User: What surface does this minibinder cover on its target, the signal recognition particle protein Srp19 from Nitrososphaerota?

Target sequence, possibly a single domain: MKDYDHVIVWLDYFNKNLSRSQGRRLNKEYSVPSPMLDDLSAAAKMAGYTVHSTNNMVRHPRRSNQKSGYIVIPKAGPKTRVLYRIAPKLVRVANRSKKSRPVGLKN

Starting binder: SLFDSLMAPYEYVFDVVEELLDALRKNPEVSEGERKRRYRSVIRSVLRRAPKEYFEDMEDLMINLARDYEDEEFVRVVREVFSEQ

Co-folded model of the target and the binder:
């Protein structure tokens, strides 16, 4: 096994709205509904990984507001361990994004 | 904290299963019978620690980890043990 290979981490791996056959790789407890690429990138950085690149892909052009994509990180062990280290950070980041409210926006 | 508690069964899998898979990859001279005995032992230790409602997730985790190590024998043994449940 080459230690310098990169790992591609897909948004779909963490998508609570997908079945495992559709691409989810973690149980629903460690998945988020409609995950966002920026949140995945932030979660990977919080887990201690360097994010080499991101790639934003729209899987279905007619699905509104659903985005897919992936990030590329250096391989630092088995992919499964990488996913399980990122998942709790992603849940945390996604929850903060959903609970955020504009502050000081008044008309 | 709360997520640390929820992740504890999964951390155990990484602590014992990944270590075994890596050790056996580095020691190809271990006999097939001894490999199977160690595989079954570690899987049973996971099942003793995990709540029963997590068994399907534990099976998926162990299979995915086995594939990352290219250990098809472990995949087969995981499926055998879980079919006995």
């Amino acid at each position: 096994m080459k230690d310098y290979d990169h790992v591609i981490v897909w948004l779909d791996y963490f998508n609570k709205n997908l079945s495992r056959s559709q691409g989810r790789r973690l149980n629903k407890e460690y998945s988020v509904p409609s995950p966002m690429l920026d949140d995945l990138s932030a979660a990977a950085k919080m887990a201690g990984y360097t994010v080499h690149s991101t790639n934003n892909m729209v899987r279905h052009p007619r699905r509104s507001n659903q985005k897919s994509g992936y990030i590329v990180i250096p391989k630092a062990g088995p992919k499964t361990r990488v996913l399980y280290r990122i998942a709790p950070k992603l849940v945390r980041v996604a929850n903060r994004s959903k609970k955020s409210r504009p502050v000081g926006l008044k008309n | 904290s709360l997520f640390d508690s929820l992740m504890a069964p999964y951390e155990y899998v990484f602590d014992v299963v990944e270590e075994l898979l890596d050790a056996l990859r580095k020691n190809p001279e271990v006999s097939e019978g001894e490999r199977k005995r160690r595989y079954r032992s570690v899987i049973r230790s996971v099942l003793r620690r995990a709540p029963k409602e997590y068994f399907e997730d534990m099976e998926d985790l162990m299979i995915n980890l086995a594939r990352d190590y290219e250990d098809e024998e472990f995949v087969r043994v995981v499926r055998e043990v879980f079919s006995e449940q």

Reply: Its first and third helices cover the target's helical stretch from Lys79 to Val91, neighboring Pro78, and a patch including Arg20, Asn27 and Tyr30. All structures and effects here are computed, not measured. Each candidate is compared with the template, the best design so far.

User: What does M7L/Y54E/D68N do? Binder Met7 touches target Tyr30 and Tyr84, Tyr54 is free, and Asp68 hydrogen-bonds to target Lys79 and Thr80.

Reply: It is predicted to bind worse, with no reliable placement. Neutral asparagine may accept backbone hydrogen bonds less well.

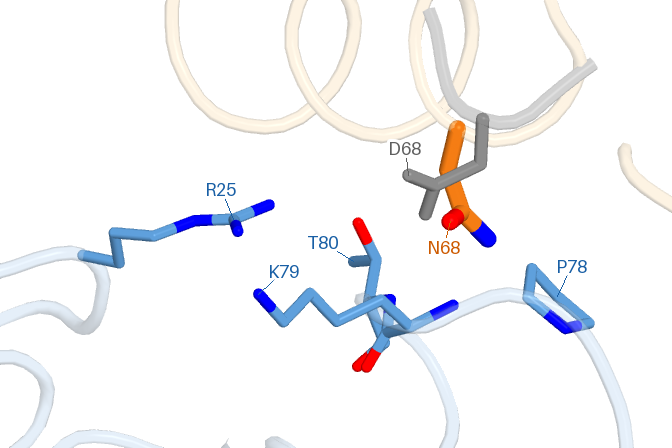
D68N near target Lys79 and Thr80, with the old side chain gray, the new orange and the target blue. Each close-up shows one of several predicted models, with close polar atoms joined by dashes; the text goes by what most predictions agree on, which may be fewer bonds.

User: And F14H/N64H/L65V/Y69V? These binder positions cover target Pro78, Thr80, Arg81 and Tyr84.

Reply: The combination is computed to be unfavorable, and the docking becomes uncertain. Smaller side chains may leave Pro78 poorly covered.

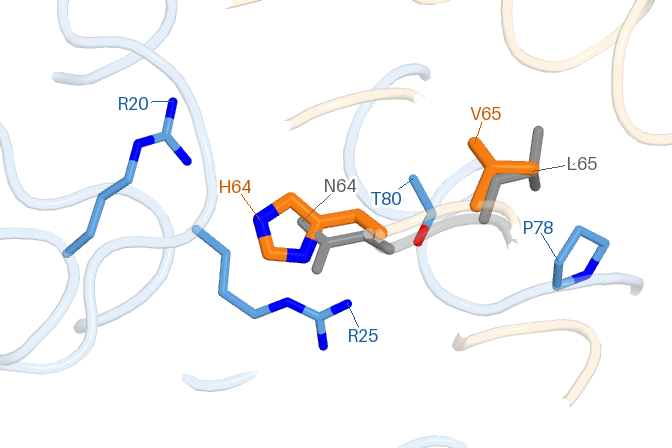
N64H/L65V near target Pro78 and Thr80.

User: What about L6M/Y10A/D57L/L61T? Binder Leu6, Tyr10 and Leu61 contact target Tyr30 or Tyr84, and Asp57 pairs with target Arg20.

Reply: This is predicted to be damaging, leaving no dependable pose. Alanine and threonine probably offer the tyrosines too little nonpolar surface.

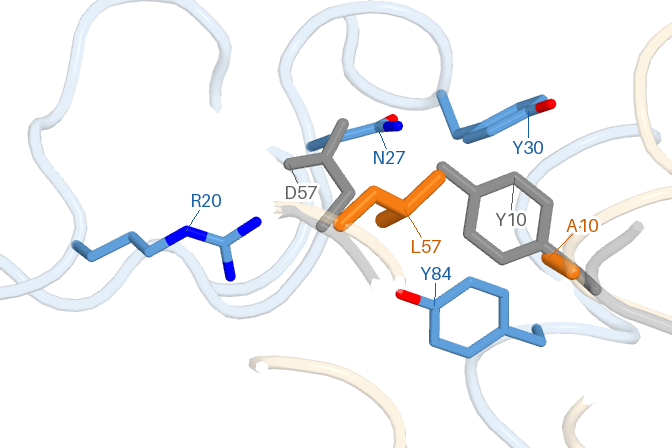
D57L/Y10A near target Arg20, Tyr30 and Tyr84.

User: F3L/E18K/L61I? Binder Phe3 touches target Pro88 and Val91, while Glu18 pairs with target Arg81 and Leu61 meets target Tyr84.

Reply: Predicted binding is worse, with no clear docking. Lysine facing Arg81 could turn attraction into repulsion.

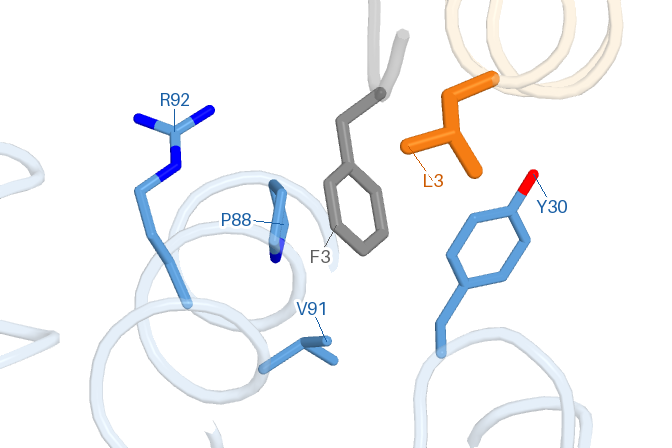
F3L near target Pro88 and Val91.

User: How does L6Y/E18V/N64E/L65F fare? The original residues contact target Tyr30, Pro78, Thr80 and Arg81.

Reply: It is computed to be unfavorable and lacks a trustworthy pose. Valine cannot keep the Arg81 salt bridge, which may contribute.

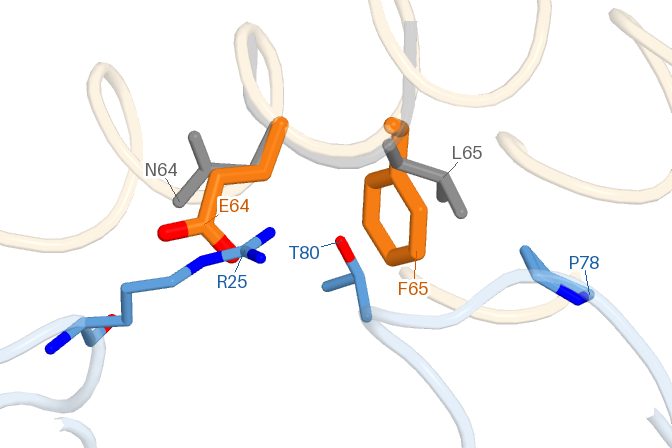
N64E/L65F near target Pro78 and Thr80.

User: And M7V/D60S/L61I/D68T? Binder Met7 and Leu61 touch target Tyr84, Asp60 pairs with target Arg20, and Asp68 bonds to target Lys79 and Thr80.

Reply: It is predicted to bind worse, its placement unresolved. Removing two acids plausibly hurts against so basic a surface.

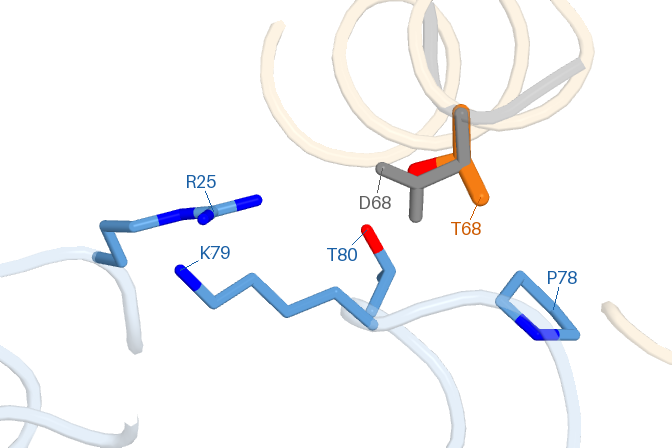
D68T near target Lys79 and Thr80.

User: What about L6T/Y10L/Y54R/D57L? Binder Leu6 and Tyr10 contact target Tyr30, Tyr54 is free, and Asp57 contacts target Arg20 and Asn27.

Reply: This is predicted to be highly advantageous and becomes the template. Binder Leu57 rests against target Asn27, Tyr30 and Tyr84, Leu10 against Tyr30, and Arg54 pairs with target Glu29. Binder Glu11, Asp15 and Asp68 gain salt bridges to target arginines, while Thr6 and Phe3 lack steady contacts. Leucines likely suit the aromatic patch, but D57L also appeared in an unfavorable candidate, so credit goes to the combination.

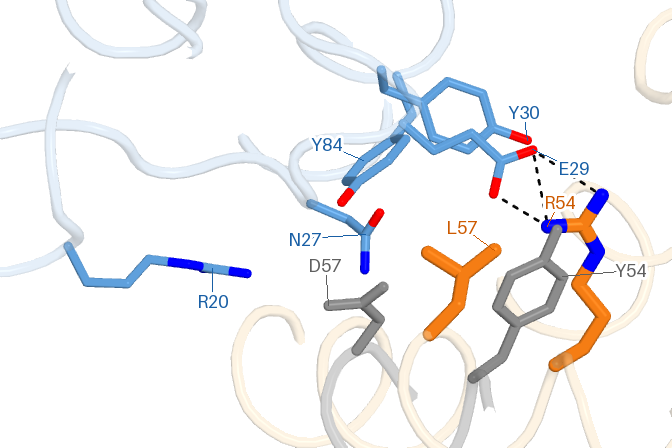
D57L/Y54R near target Asn27, Glu29, Tyr30 and Tyr84.

User: F3Y/L10F/E11D? Binder Phe3 is now free, Leu10 touches target Tyr30, and Glu11 bridges target Arg81 and Arg85.

Reply: It is predicted to bind much worse. Binder Phe10 adds contact with target Tyr84, but Asp11 keeps only Arg85, perhaps being too short to reach both arginines.

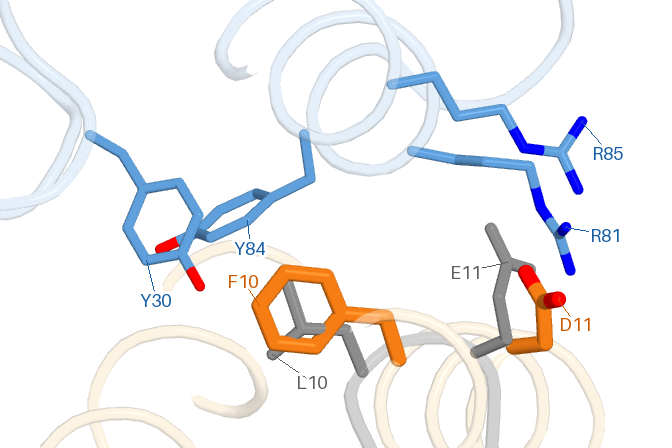
E11D/L10F near target Tyr30, Arg81, Tyr84 and Arg85.

User: And F14W/L57V/L61H? All three binder positions touch target Tyr84.

Reply: The set is computed to be strongly unfavorable, without a credible pose. A larger ring, a shorter branch and a polar histidine may disrupt the fit around that tyrosine.

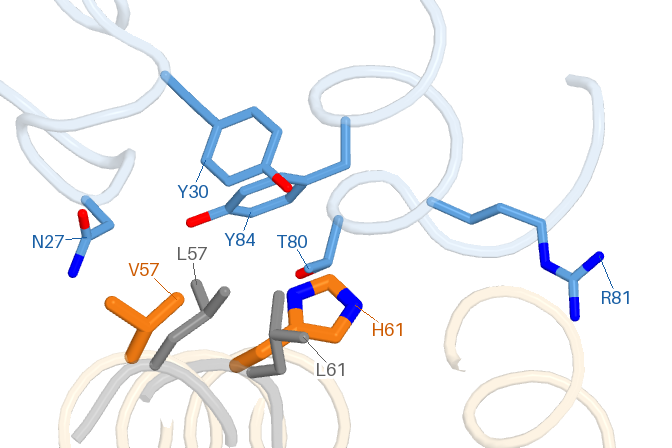
L57V/L61H near target Tyr30 and Tyr84.

User: How about L2E/D22E/L57D/N64Q? Binder Leu2 and Asp22 are free, Leu57 touches both target tyrosines, and Asn64 contacts target Thr80.

Reply: It is predicted to be very damaging. Binder Gln64 hydrogen-bonds to target Arg25, and Asp57 regains target Arg20 but leaves the tyrosines. Binder Glu11 also loses target Arg85. Nonpolar packing at position 57 seems worth more than the salt bridge.

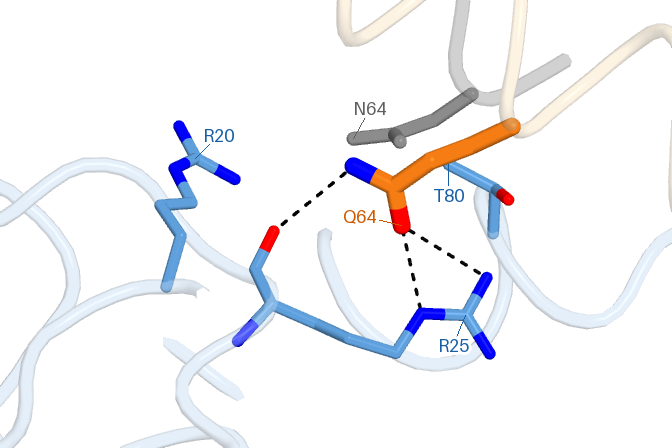
N64Q near target Arg25 and Thr80.

User: F3H/D68A/Y69P? Binder Phe3 is free, Asp68 holds target Arg25, Lys79 and Thr80, and Tyr69 touches target Pro78.

Reply: Predicted binding is far worse, and no pose is dependable. Alanine cannot make the aspartate's bonds, and proline may distort the helix.

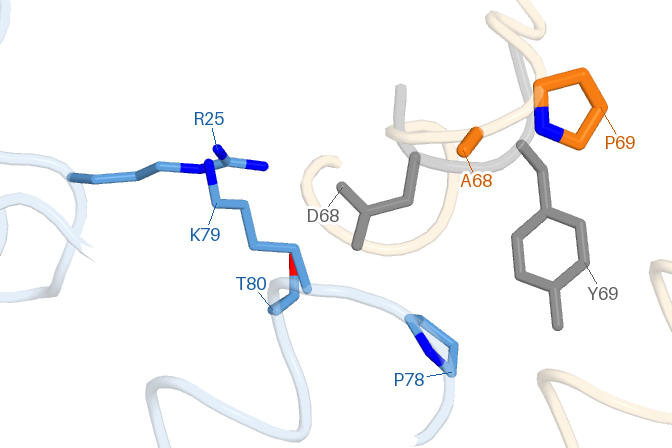
D68A/Y69P near target Arg25, Pro78, Lys79 and Thr80.

User: What of F3Y/F14Y/L61F? Binder Phe3 is free, Phe14 lies against target Thr80, Arg81 and Tyr84, and Leu61 shares Tyr84.

Reply: This is computed to be highly unfavorable, with uncertain docking. Added bulk could crowd the interface center.

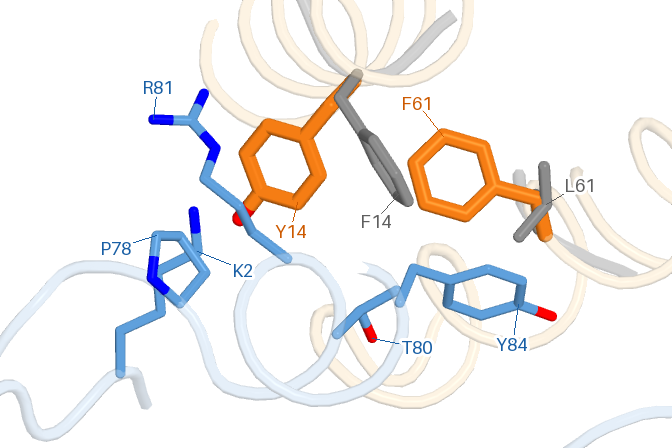
F14Y/L61F near target Thr80, Arg81 and Tyr84.

User: And L57I/D60E/L65I? Binder Leu57 touches the target tyrosines, Asp60 pairs with target Arg20, and Leu65 covers target Pro78 and Thr80.

Reply: It is predicted to bind worse. Binder Glu60 keeps its salt bridge, but both isoleucines only graze the target, and Leu10 loses target Tyr30. Branching near the backbone probably limits their reach.

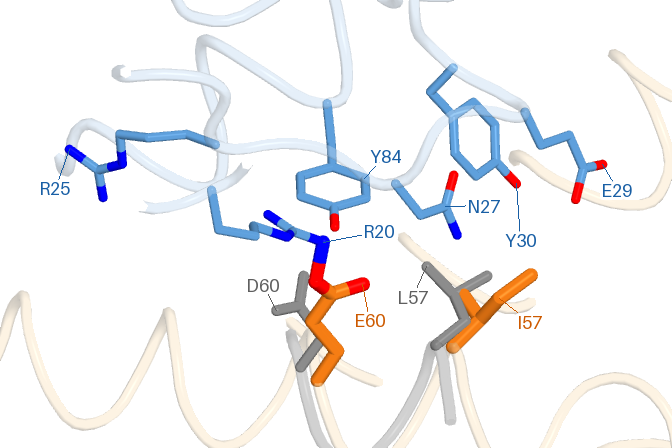
L57I/D60E near target Arg20, Asn27 and Tyr30.

User: F14Y/D68Y/Y69H? These binder positions contact target Pro78 through Arg81, plus Arg25 and Tyr84.

Reply: The mutations are predicted to be severely damaging, with no settled placement. A bulky tyrosine at 68 likely cannot reproduce the aspartate's polar network.

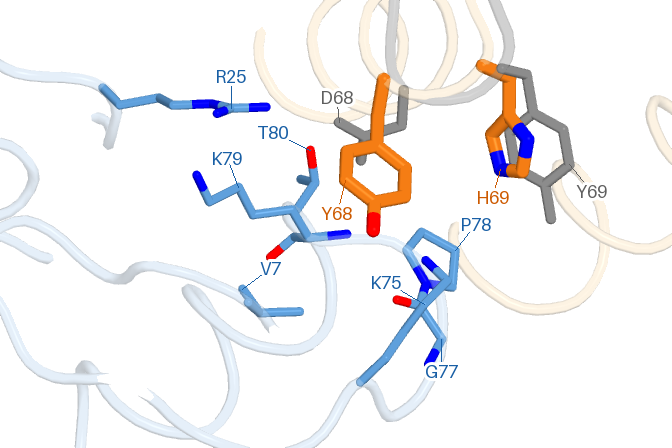
D68Y/Y69H near target Arg25, Pro78 and Thr80.

User: What about D4N/L10R/E34D/L61A? Binder Asp4 and Glu34 are free, while Leu10 and Leu61 touch target Tyr30 and Tyr84, respectively.

Reply: It is predicted to bind far worse and has no reliable pose. Replacing leucines with a charge and a methyl group probably erodes the nonpolar center.

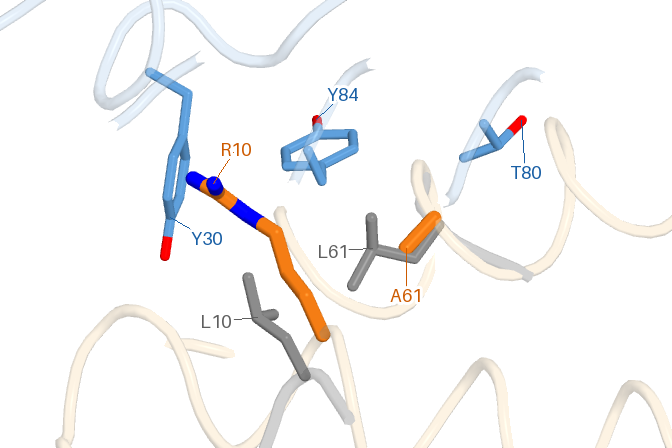
L10R/L61A near target Tyr30 and Tyr84.

User: L2M/L10I/L65I/D68K? Binder Leu2 is free, Leu10 touches target Tyr30, Leu65 touches target Pro78, and Asp68 pairs with target Arg25.

Reply: The result is computed to be very unfavorable, with the docking unresolved. Lysine may be repelled by target Arg25 and Lys79.

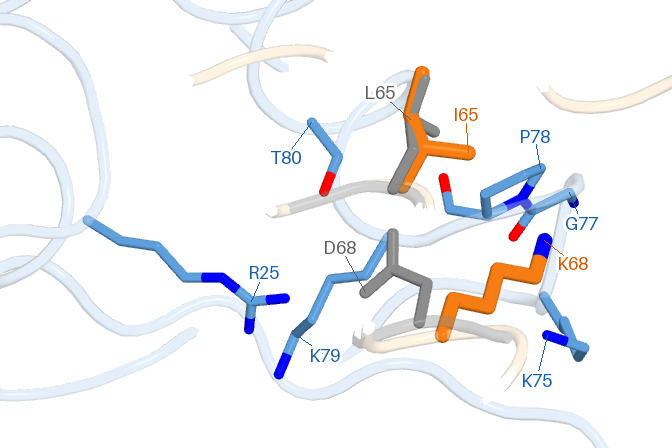
D68K/L65I near target Arg25, Pro78 and Lys79.

User: And L57W/D68T/Y69E? The old residues contact the target's two tyrosines, its Lys79 and Thr80 backbone, and its Pro78, respectively.

Reply: Predicted binding is much worse, without a convincing placement. Tryptophan may be oversized, and threonine lacks the aspartate's charge.

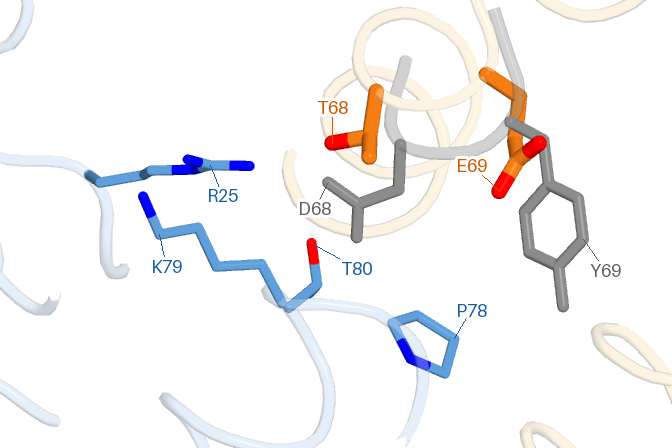
D68T/Y69E near target Arg25, Pro78 and Thr80.

User: How does V16K/N64Q/V78I fare? Binder Val16 and Val78 are off the interface, and Asn64 contacts target Thr80.

Reply: It is predicted to be advantageous and becomes the template. Binder Gln64 still touches target Thr80 and hydrogen-bonds to target Arg25, including its backbone, while Phe3 returns to target Pro88 and Val91. Glutamine's length may help, though Lys16 and Ile78 could contribute indirectly. Its earlier unfavorable showing came alongside L57D.

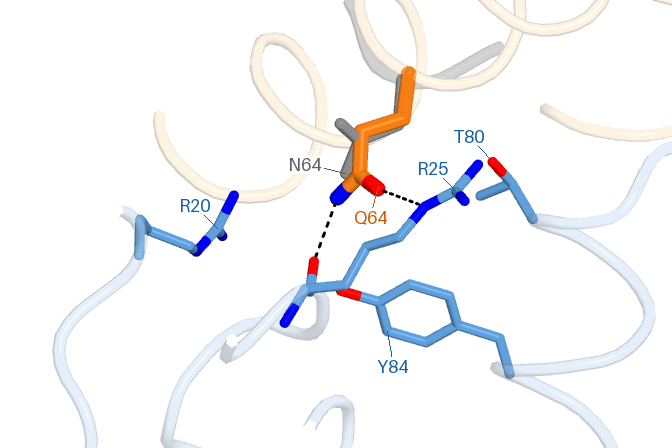
N64Q near target Arg25 and Thr80.

User: And F3M/V30L/L65M? Binder Phe3 touches target Glu29, Tyr30, Pro88 and Val91, binder Val30 is free, and Leu65 covers target Pro78 and Thr80.

Reply: This is predicted to bind better and is carried forward. Binder Met3 keeps all those partners except Glu29, Met65 keeps both, and Met7 regains target Tyr30. Binder Leu30 stays off the interface. Flexible methionines may fit more snugly, but these similar contacts do not clearly explain the gain.

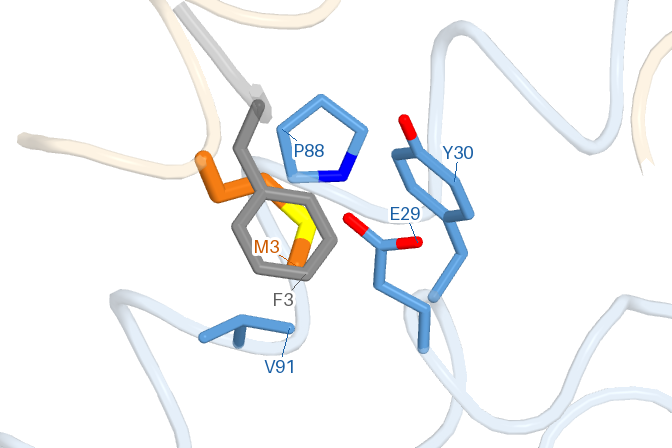
F3M near target Tyr30, Pro88 and Val91.

User: Which design is best overall?

Reply: That last template, which has a confidently modelled interface and is predicted to bind far better than the start. It combines L6T/Y10L/Y54R/D57L, V16K/N64Q/V78I and F3M/V30L/L65M.

Final binder: SLMDSTMAPLEYVFDKVEELLDALRKNPELSEGERKRRYRSVIRSVLRRAPKERFELMEDLMIQMARDYEDEEFVRVIREVFSEQ

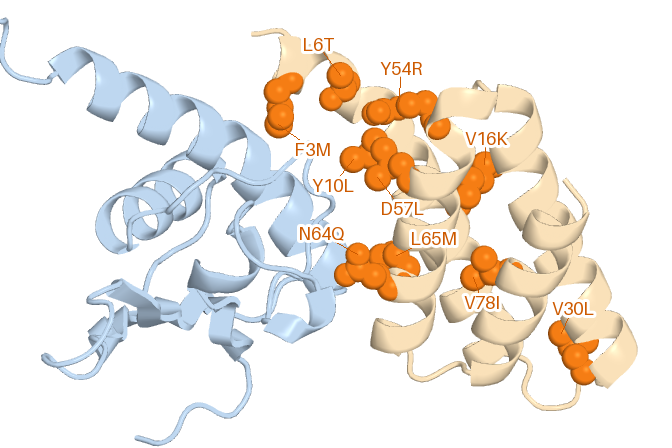
The final complex, with the target pale blue, the binder pale orange and changed side chains as orange spheres.

User: What does this target want from a binder?

Reply: The predictions favor a nonpolar center, with binder Met7, Leu10, Phe14, Leu57 and Leu61 around target Tyr30 and Tyr84. Binder Met3 extends it to target Pro88 and Val91, and Met65 and Tyr69 cover target Pro78.

Around that center, they favor acids facing target arginines: binder Asp4 at Arg92, Glu11 at Arg81 and Arg85, Asp15 and Glu18 at Arg81, and Asp60 at Arg20. Binder Asp68 pairs with target Arg25 and bonds to the backbone of target Lys79 and Thr80, and every candidate replacing it is predicted to bind worse. Binder Gln64 adds hydrogen bonds to target Arg25, and Arg54 complements target Glu29.

Since mutations always come in groups, the cautions are inferences. The predictions argue against positive charge at binder positions 18 and 68, resizing 14 or 61, aspartate at 57, and valine or isoleucine at 57, 61 or 65.